The target is a Nudix hydrolase domain-containing protein from Mesorhizobium.

Target sequence: MLEAALVTDRSPSETLTHAGGVVYRSRDGSVEFLLVTARRQPGEWVLPKGHIEEGEQPDQAAVREVEEEAGVRTRVVRPLGDLELVVYGQPQRIAFFLMLAAGDGEDREGRRFGWFGLEEALSRITFAESRELIARAAGLLEKAR

Starting antibody Fv, with each chain numbered sequentially: VH: QVQLVQSGAEVKKPGESVKVSCKASGYTFNYHALHWVRQAPGQGLEWMGWIIPAVGLTQYNEKFKGRVTITADKSTSTAYMELSSLRSEDTAVYYCARLNNNYGYWGQGTTVTVSS VL: DIQMTQSPSSLSASVGDRVTITCKASQNINERLAWYQQKPGKAPKLLISSASKLQSGVPSRFSGSGSGTDFTLTISSLQPEDFATYFCQQDRTPPFTFGQGTKVEIK

Backbone model:
């Protein structure tokens, strides 16, 4: 399935710098998504992500970052796609994964977290690119049922 | 390839309503925001609102909230923008668009002329 | 609402000139700023996102810079196909407002 026009610039010379996830859980027959507040902008809700460390694969980094930021153990279900952002003047190329949660989480690193149903997650998430990743994740989860 | 194909030009009188369609292809319609933007003759672009079709979630520019309704039909991959209580100031080209920070795909535009 | 103010509203320039267009946001938008080119009768075309990220297929004579509230689009050597209207847009906070536009005219 062609990801329609969501062509992140995939220059072969560009290296992934960050990894993160759309983390979900099932609760009372519906799906909820994990959001965290931005470190420097606590009114902003974002997907958990962070820097890929030396020797680390992107999926390993996503699992580690979610646990560090929200205290949630996860497993990667599949890739969702890459984003390229400029953050404080620095380019970030970020691999995102669909991730299944094994726990409820806890506040970490001075950040709050929350579990939100699809509509509320889409409403709360600050950036359009992250909103589209949540929507894609929801579509994949719906088809898998 | 992404395509957004809009309905044809319309001529309306003040007080009427117009409903513009936008048929999407080349991507998964249900789970991506589709925006509506208008441009009056010789003027800049004005964001009207967006919809995520899977859940019917909308957000409107408050300027239009009482007059604009954005809907989607998932079975036909078609979004609609309805603007009511038309005035001459609503004469514009109306675009549907997929907008994000990495690309932009626009429909061809629909000219709506409001004249007495 | 975040207001986006472009400067100048129009300019006249010759092929080969360096052209600079500015965009000012009424509040901090970090790098959440896009530049569009629009030719008469056509839909806008995205040139630059995230203030400085050049889109695929856009000539390298286009560049963007800025962060926070002050942003600049530069065309290093104007070409005949660059005569158009240019818009900035912020995508940080709805409504996703556009600048009023800058028309770049020949001479």
């Amino acid at each position: 399935m062609l990801e329609a026009a969501l062509v992140t610039d995939r220059s072969p010379s560009e290296t992934l710098t960050h990894a993160g996830g759309v983390v979900y859980r099932s609760r009372d027959g519906s799906v909820e998504f994990l959001l965290v507040t931005a470190r420097r902008q606590p009114g902003e809700w974002v997907l958990p992500k962070g820097h890929i460390e030396e020797g680390e694969q992107p999926d390993q980094a996503a699992v580690r970052e979610v646990e560090e930021e929200a205290g949630v153990r996860t497993r990667v279900v599949r890739p969702l796609g890459d984003l390229e952002l400029v953050v404080y003047g620095q380019p970030q190329r970020i691999a995102f994964f669909l991730m299944l949660a094994a726990g409820d989480g806890e506040d970490r690193e001075g950040r709050r977290f929350g579990w939100f149903g699809l509509e509320e997650a889409l409403s709360r998430i600050t950036f359009a690119e992250s909103r589209e990743l949540i929507a894609r994740a929801a579509g994949l989860l719906e088809k898998a049922r | 390839q992404v395509q957004l194909v809009q309905s044809g030009a319309e001529v309306k009188k003040p007080g009427e309503s117009v409903k513009v369609s936008c048929k999407a292809s080349g991507y998964t319609f249900n789970y991506h925001a589709l925006h509506w933007v208008r441009q009056a003759p010789g003027q800049g672009l004005e964001w009207m609102g967006w919809i995520i079709p899977a859940v019917g979630l909308t957000q409107y520019n408050e300027k239009f909230k009482g007059r604009v309704t954005i809907t989607a039909d998932k079975s036909t991959s078609t979004a609609y923008m309805e603007l009511s209580s038309l005035r001459s100031e609503d004469t514009a080209v109306y675009y549907c668009a997929r907008l994000n920070n990495n690309y932009g795909y626009w429909g061809q535009g629909t000219t709506v002329t409001v004249s007495s | 609402d975040i207001q986006m103010t472009q400067s100048p509203s129009s300019l006249s320039a010759s092929v080969g000139d360096r052209v600079t267009i500015t965009c000012k946001a009424s509040q901090n938008i970090n790098e959440r700023l896009a530049w569009y080119q629009q030719k008469p009768g056509k839909a806008p075309k995205l040139l630059i996102s995230s203030a400085s990220k050049l889109q695929s297929g856009v000539p390298s004579r286009f560049s963007g810079s800025g962060s926070g509230t002050d942003f600049t689009l530069t065309i290093s050597s104007l070409q005949p196909e660059d005569f158009a209207t240019y818009f900035c847009q912020q995508d940080r906070t709805p409504p996703f407002t556009f600048g009023q536009g800058t028309k770049v005219e020949i001479k």

All structures and binding outcomes here are computed predictions, with no experimental measurements behind them.

## Trial 1

Heavy Y105I replaces a CDR-H3 tyrosine that has no steady target contact, and light S50A replaces a CDR-L2 serine that packs against target V86. The pair is predicted to reduce affinity sharply relative to the parent sequence, meaning the best design so far. No reliable pose emerges, so the contacts cannot show which substitution is responsible.

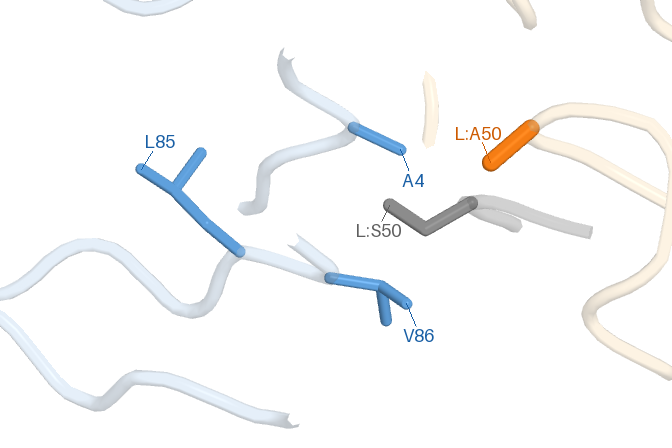
Light S50A is shown near target A4, L85 and V86, with the old side chain gray, the new one orange and target residues blue. Each close-up shows one of several predicted models, with close polar atoms joined by dashes; the text goes by what most predictions agree on, which may be fewer bonds.

## Trial 2

Heavy A33E changes a CDR-H1 alanine that grazes target E132, and light P94Y changes a CDR-L3 proline with no lasting contact. Predicted recognition of the target improves, and the variant becomes the parent sequence.

Heavy E33 packs against target A128, forms a salt bridge with R131 and hydrogen-bonds through its backbone to E132. Light Y94 only brushes R131, while heavy Y103 loses its packing on target L6. The new charge pair is a plausible source of the gain, although the substitutions are not tested separately.

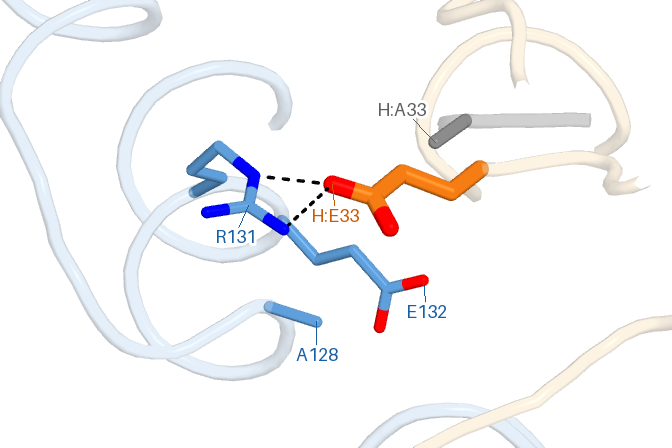
Heavy A33E is shown with target A128, R131 and E132.

## Trial 3

Heavy H32R replaces a CDR-H1 histidine that packs against and hydrogen-bonds to target E132. Light R32V replaces a CDR-L1 arginine lying against target F127. Together they greatly weaken predicted binding, and the variant cannot be placed with confidence. Arginine may be too long for the heavy site despite its complementary charge, or valine too short to reach F127.

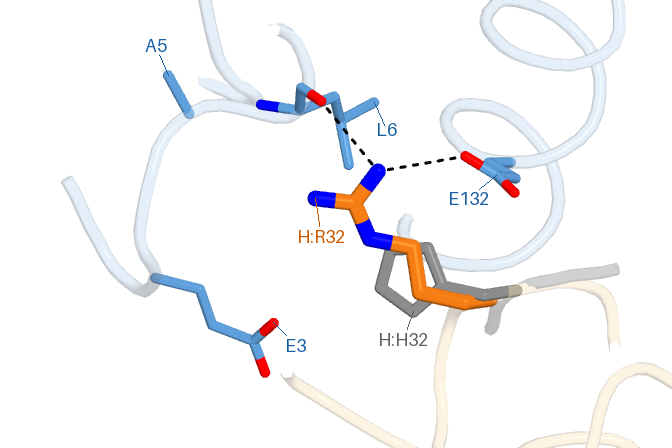
Heavy H32R is shown with target E3, A5, L6 and E132.

## Trial 4

Heavy Y103T and heavy Y105F both alter CDR-H3, where Y103 hydrogen-bonds to target E132 and Y105 has no steady contact. The binder is predicted to hold the target far more loosely than the parent sequence does. Neither new residue keeps a contact, and the pose shifts. Threonine probably cannot span the distance to E132, though an indirect effect of losing the Y105 hydroxyl is also possible.

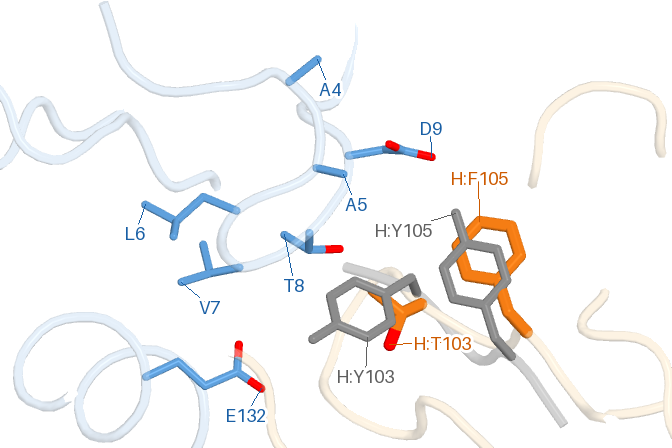
Heavy Y103T and Y105F are shown with target A4 to D9 and E132.

## Trial 5

Heavy Y103H again changes the tyrosine bonded to target E132. Light E31I replaces a CDR-L1 glutamate that packs on target Y88 and hydrogen-bonds to the backbone of G89. Relative to the parent sequence, predicted binding is much worse, with no dependable pose. Histidine is shorter than tyrosine and the isoleucine side chain cannot hydrogen-bond, so two polar anchors may be lost at once.

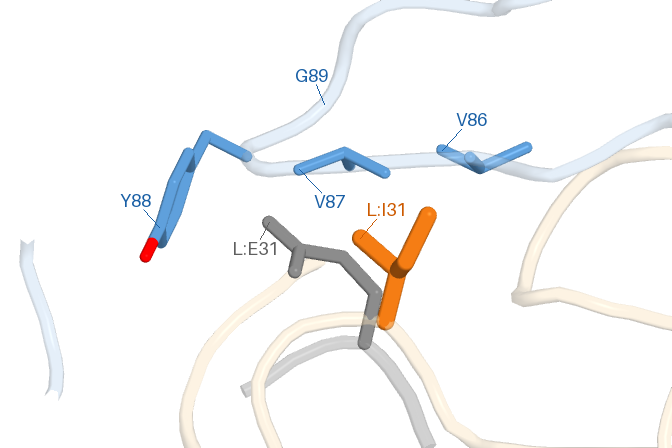
Light E31I, laid onto the earlier design's pose, is shown with target V86, V87, Y88 and G89.

## Trial 6

Heavy Y103E puts an acid in place of the tyrosine bonded to target E132, and light Y94R replaces the residue that brushes target R131. The combination is predicted to reduce affinity.

Heavy E103 makes no steady contact, and light R94 sits close to the like charge of target R131. Light R92 gains packing on target F127 but loses its hydrogen bond to Q41. Charge repulsion and the missing bond to E132 may both contribute.

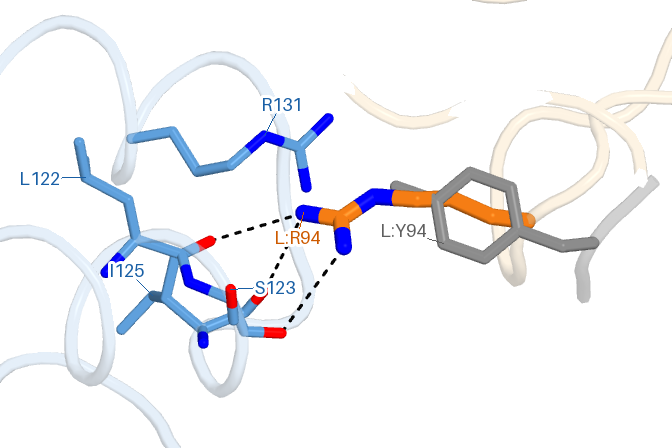
Light Y94R is shown with target L122, S123, I125 and R131.

## Trial 7

Heavy A54L in CDR-H2 and light F96W in CDR-L3 enlarge two residues that have no steady target contact. Predicted recognition is greatly improved, and both substitutions enter the parent sequence.

Heavy L54 now packs on target A135, and light W96 on target A128. Heavy E33, V55 and L57 also gain packing on target R131, L122 and S123, respectively. The small helical alanines probably leave room that larger nonpolar side chains can fill, but the share due to each substitution is unknown.

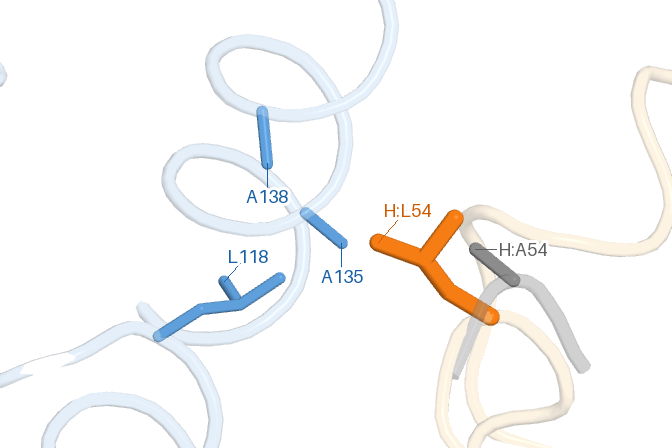
Heavy A54L is shown with target L118, A135 and A138.

## Trial 8

Heavy I52L changes a CDR-H2 isoleucine resting on target R131, and light N30D changes a CDR-L1 asparagine with no persistent contact. The pair strengthens predicted binding and is carried forward.

Heavy L52 reaches target L122 and A135 as well as R131, while light D30 remains out of contact. Heavy V55 gains packing on target E119. Heavy E33 loses its packing on R131 but keeps the salt bridge, and light R92 loses a hydrogen bond to target Q41. Leucine branches farther from the backbone than isoleucine and may fit this helical surface better.

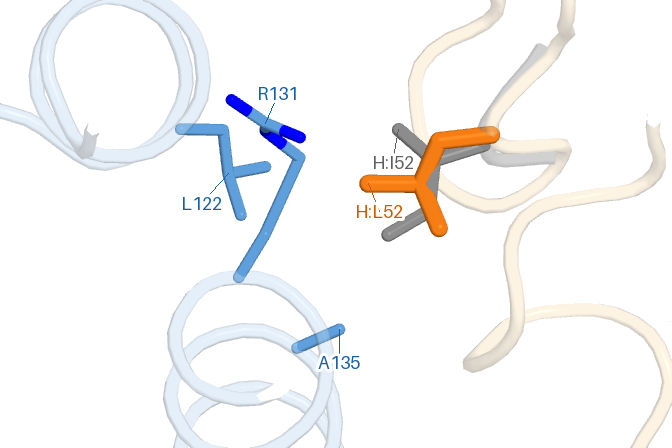
Heavy I52L is shown with target L122, R131 and A135.

## Trial 9

Heavy L52W enlarges the leucine touching target L122, R131 and A135, while heavy V55A shrinks the valine touching target L118, E119 and L122. The modelled binder holds the target much more loosely than the parent sequence does.

Heavy W52 adds target E132 to its contacts and heavy L54 gains L118, but heavy A55 retains only E119. Farther away, heavy N102 loses its hydrogen bond to the target E84 backbone, and light W96 loses its packing on A128. Tryptophan may displace the binder, while alanine likely covers the target's leucines poorly.

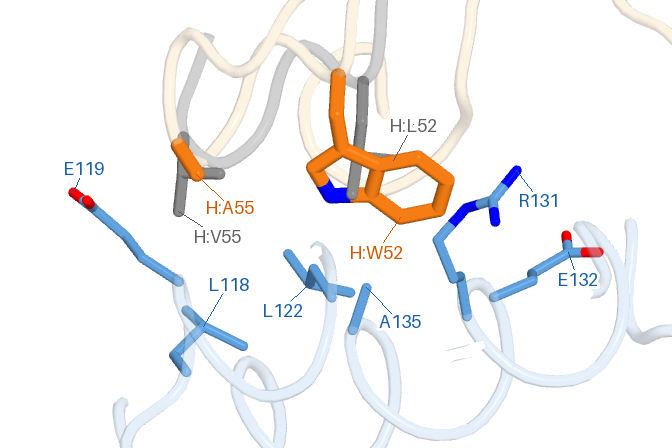
Heavy L52W and V55A are shown with target L118, E119, L122, R131, E132 and A135.

## Trial 10

Heavy H32N replaces the histidine that packs against and hydrogen-bonds to target E132, and light S50W replaces the serine on target V86. The variant is expected to bind about as well as the parent sequence, which is retained. Heavy N32 keeps the packing without the hydrogen bond, and light W50 covers both L85 and V86 on the target strand. The changes may offset each other, or each may matter little.

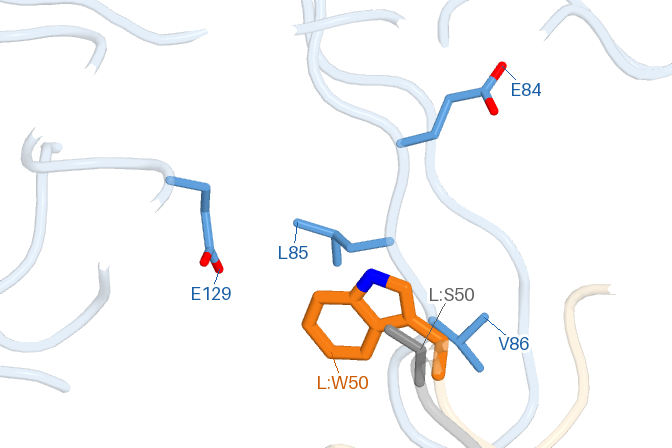
Light S50W is shown with target E84, L85, V86 and E129.

## Trial 11

Heavy N101S shortens a CDR-H3 residue that packs on target L85. Light K53R changes a CDR-L2 lysine that lies against target E84 and forms a salt bridge with it. The pair is predicted to be affinity-neutral and is not kept. Heavy S101 trades the L85 contact for a hydrogen bond to target E129, and light R53 preserves both interactions with E84. The outcome is consistent with an even exchange.

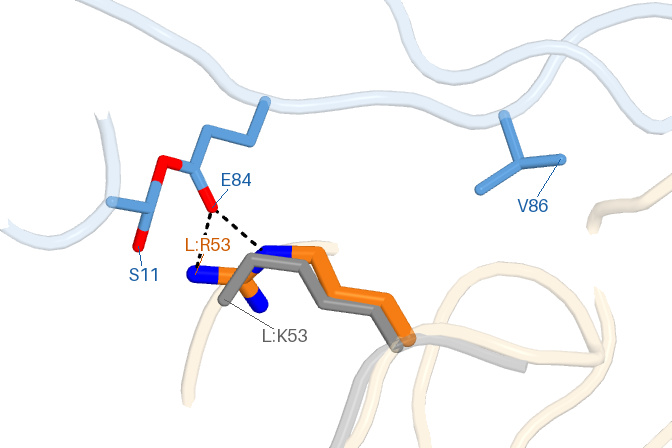
Light K53R is shown with target S11, E84 and V86.

## Trial 12

Heavy N100F replaces a CDR-H3 asparagine that packs on target E129 and hydrogen-bonds to E132. Light K53Y replaces the lysine paired with target E84. Predicted recognition roughly equals that of the parent sequence, which stays in place.

Heavy F100 packs on target A128, E129 and E132, perhaps making up for the lost hydrogen bond. Light Y53 packs on and hydrogen-bonds to E84, suggesting that a neutral donor can stand in for a positive charge here.

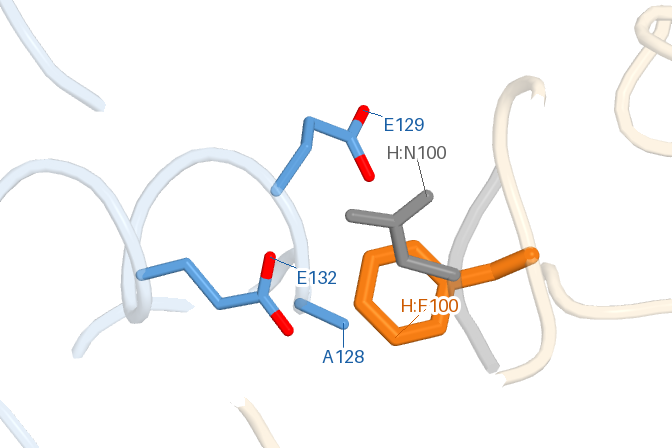
Heavy N100F is shown with target A128, E129 and E132.

## Trial 13

Heavy H32N, at the histidine bonded to target E132, is now paired with heavy L52M, at the leucine touching target L122, R131 and A135. The substitutions leave predicted binding about as it is and are not adopted.

Heavy N32 again packs without the hydrogen bond, and heavy M52 exchanges target L122 for E132. Heavy E33 and R98 gain packing on target R131 and A5, respectively, while heavy V55 loses E119. Flexible methionine seems to fill the space about as well as leucine, and the histidine's bond appears dispensable.

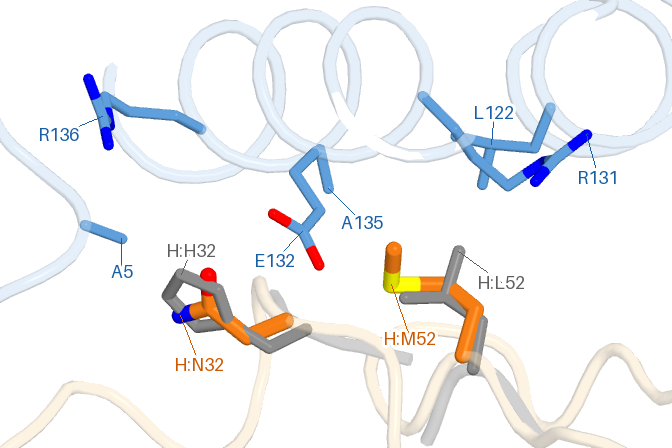
Heavy L52M and H32N are shown with target A5, L122, R131, E132, A135 and R136.

## Trial 14

Heavy L34M in CDR-H1 and light D30N, a reversion in CDR-L1, change residues with no steady target contact. The binder is predicted to hold on about as tightly as the parent sequence, which is unchanged. Neither new residue engages the target, and light R92 loses its packing on target F127. The tolerated reversion suggests that heavy I52L supplied the gain in trial 8, although L34M prevents a clean comparison.

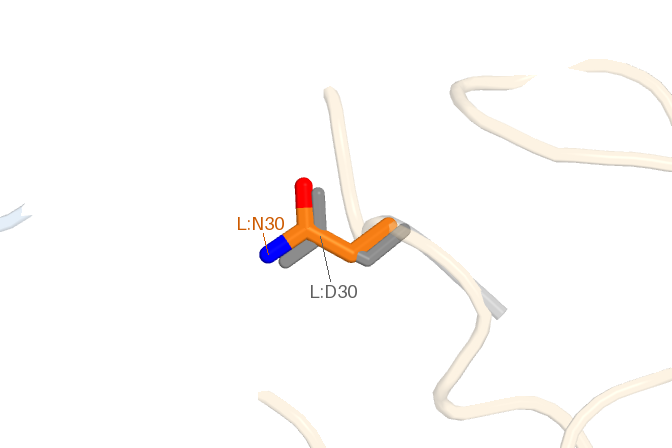
Light D30N is shown with no target residue close enough to be drawn.

## Trial 15

Heavy E33Y replaces the glutamate that packs on target A128 and forms a salt bridge with R131. Heavy L52D replaces the leucine against target L122, R131 and A135. Predicted binding is far worse than for the parent sequence, and no credible pose is found. Moving the acid to position 52 probably fails to replace the salt bridge and puts a charge on a largely nonpolar patch, while tyrosine may crowd position 33.

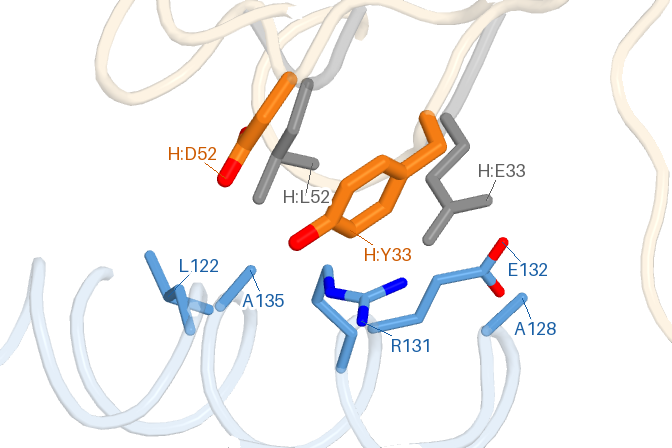
Heavy E33Y and L52D, laid onto the earlier design's pose, are shown with target L122, A128, R131, E132 and A135.

## Trial 16

Heavy L57F enlarges a CDR-H2 leucine on target L122. Light R92Y replaces a CDR-L3 arginine that forms a salt bridge with target E44 and packs on F127. The variant shows a large predicted loss of affinity and is dropped.

Heavy F57 touches target L122 and S123, while light Y92 makes only a hydrogen bond to E44. Heavy V55 loses its packing on target E119, and light E31 its packing on V87. Loss of the charge pair is a likely cause, though the bulkier phenylalanine may also disturb the fit.

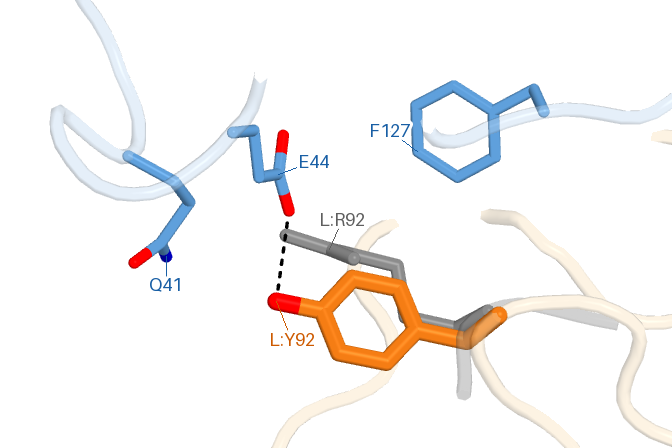
Light R92Y is shown with target Q41, E44 and F127.

## Final design

The best design is the trial 8 variant, which carries heavy A33E, I52L and A54L with light N30D, P94Y and F96W. Its interface is confidently modelled, and it is predicted to bind far better than the starting antibody.

Final sequence: VH: QVQLVQSGAEVKKPGESVKVSCKASGYTFNYHELHWVRQAPGQGLEWMGWILPLVGLTQYNEKFKGRVTITADKSTSTAYMELSSLRSEDTAVYYCARLNNNYGYWGQGTTVTVSS VL: DIQMTQSPSSLSASVGDRVTITCKASQNIDERLAWYQQKPGKAPKLLISSASKLQSGVPSRFSGSGSGTDFTLTISSLQPEDFATYFCQQDRTYPWTFGQGTKVEIK

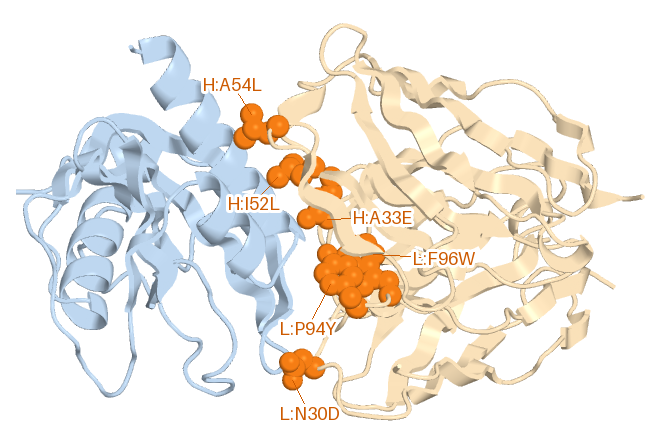
The whole final complex is shown with the target pale blue, the binder pale orange and side chains that differ from the start as orange spheres.

## What the target favors

On the target's helical face, the predictions favor medium-sized nonpolar side chains at heavy 52, 54, 55 and 57, covering L118, L122 and A135. They also favor glutamate at heavy 33 opposite target R131, and tryptophan at light 96 against target A128.

Around this patch, the favored design keeps heavy Y103 bonded to target E132 and light E31 bonded to the backbone of target Y88 and G89. Arginines at light 32 and 92 pair with target E129 and E44, respectively, and both pack on F127. Heavy 100 and 101 and light 30, 50 and 53 accept some variation, as does heavy 32 with asparagine.

The predictions disfavor variants that shorten heavy Y103, replace heavy Y105, remove those charged anchors, or put arginine at heavy 32 or beside target R131. The same holds for variants with tryptophan or aspartate at heavy 52, alanine at heavy 55 or light 50, or phenylalanine at heavy 57. Because every substitution is tested in a pair, these individual preferences remain inferences.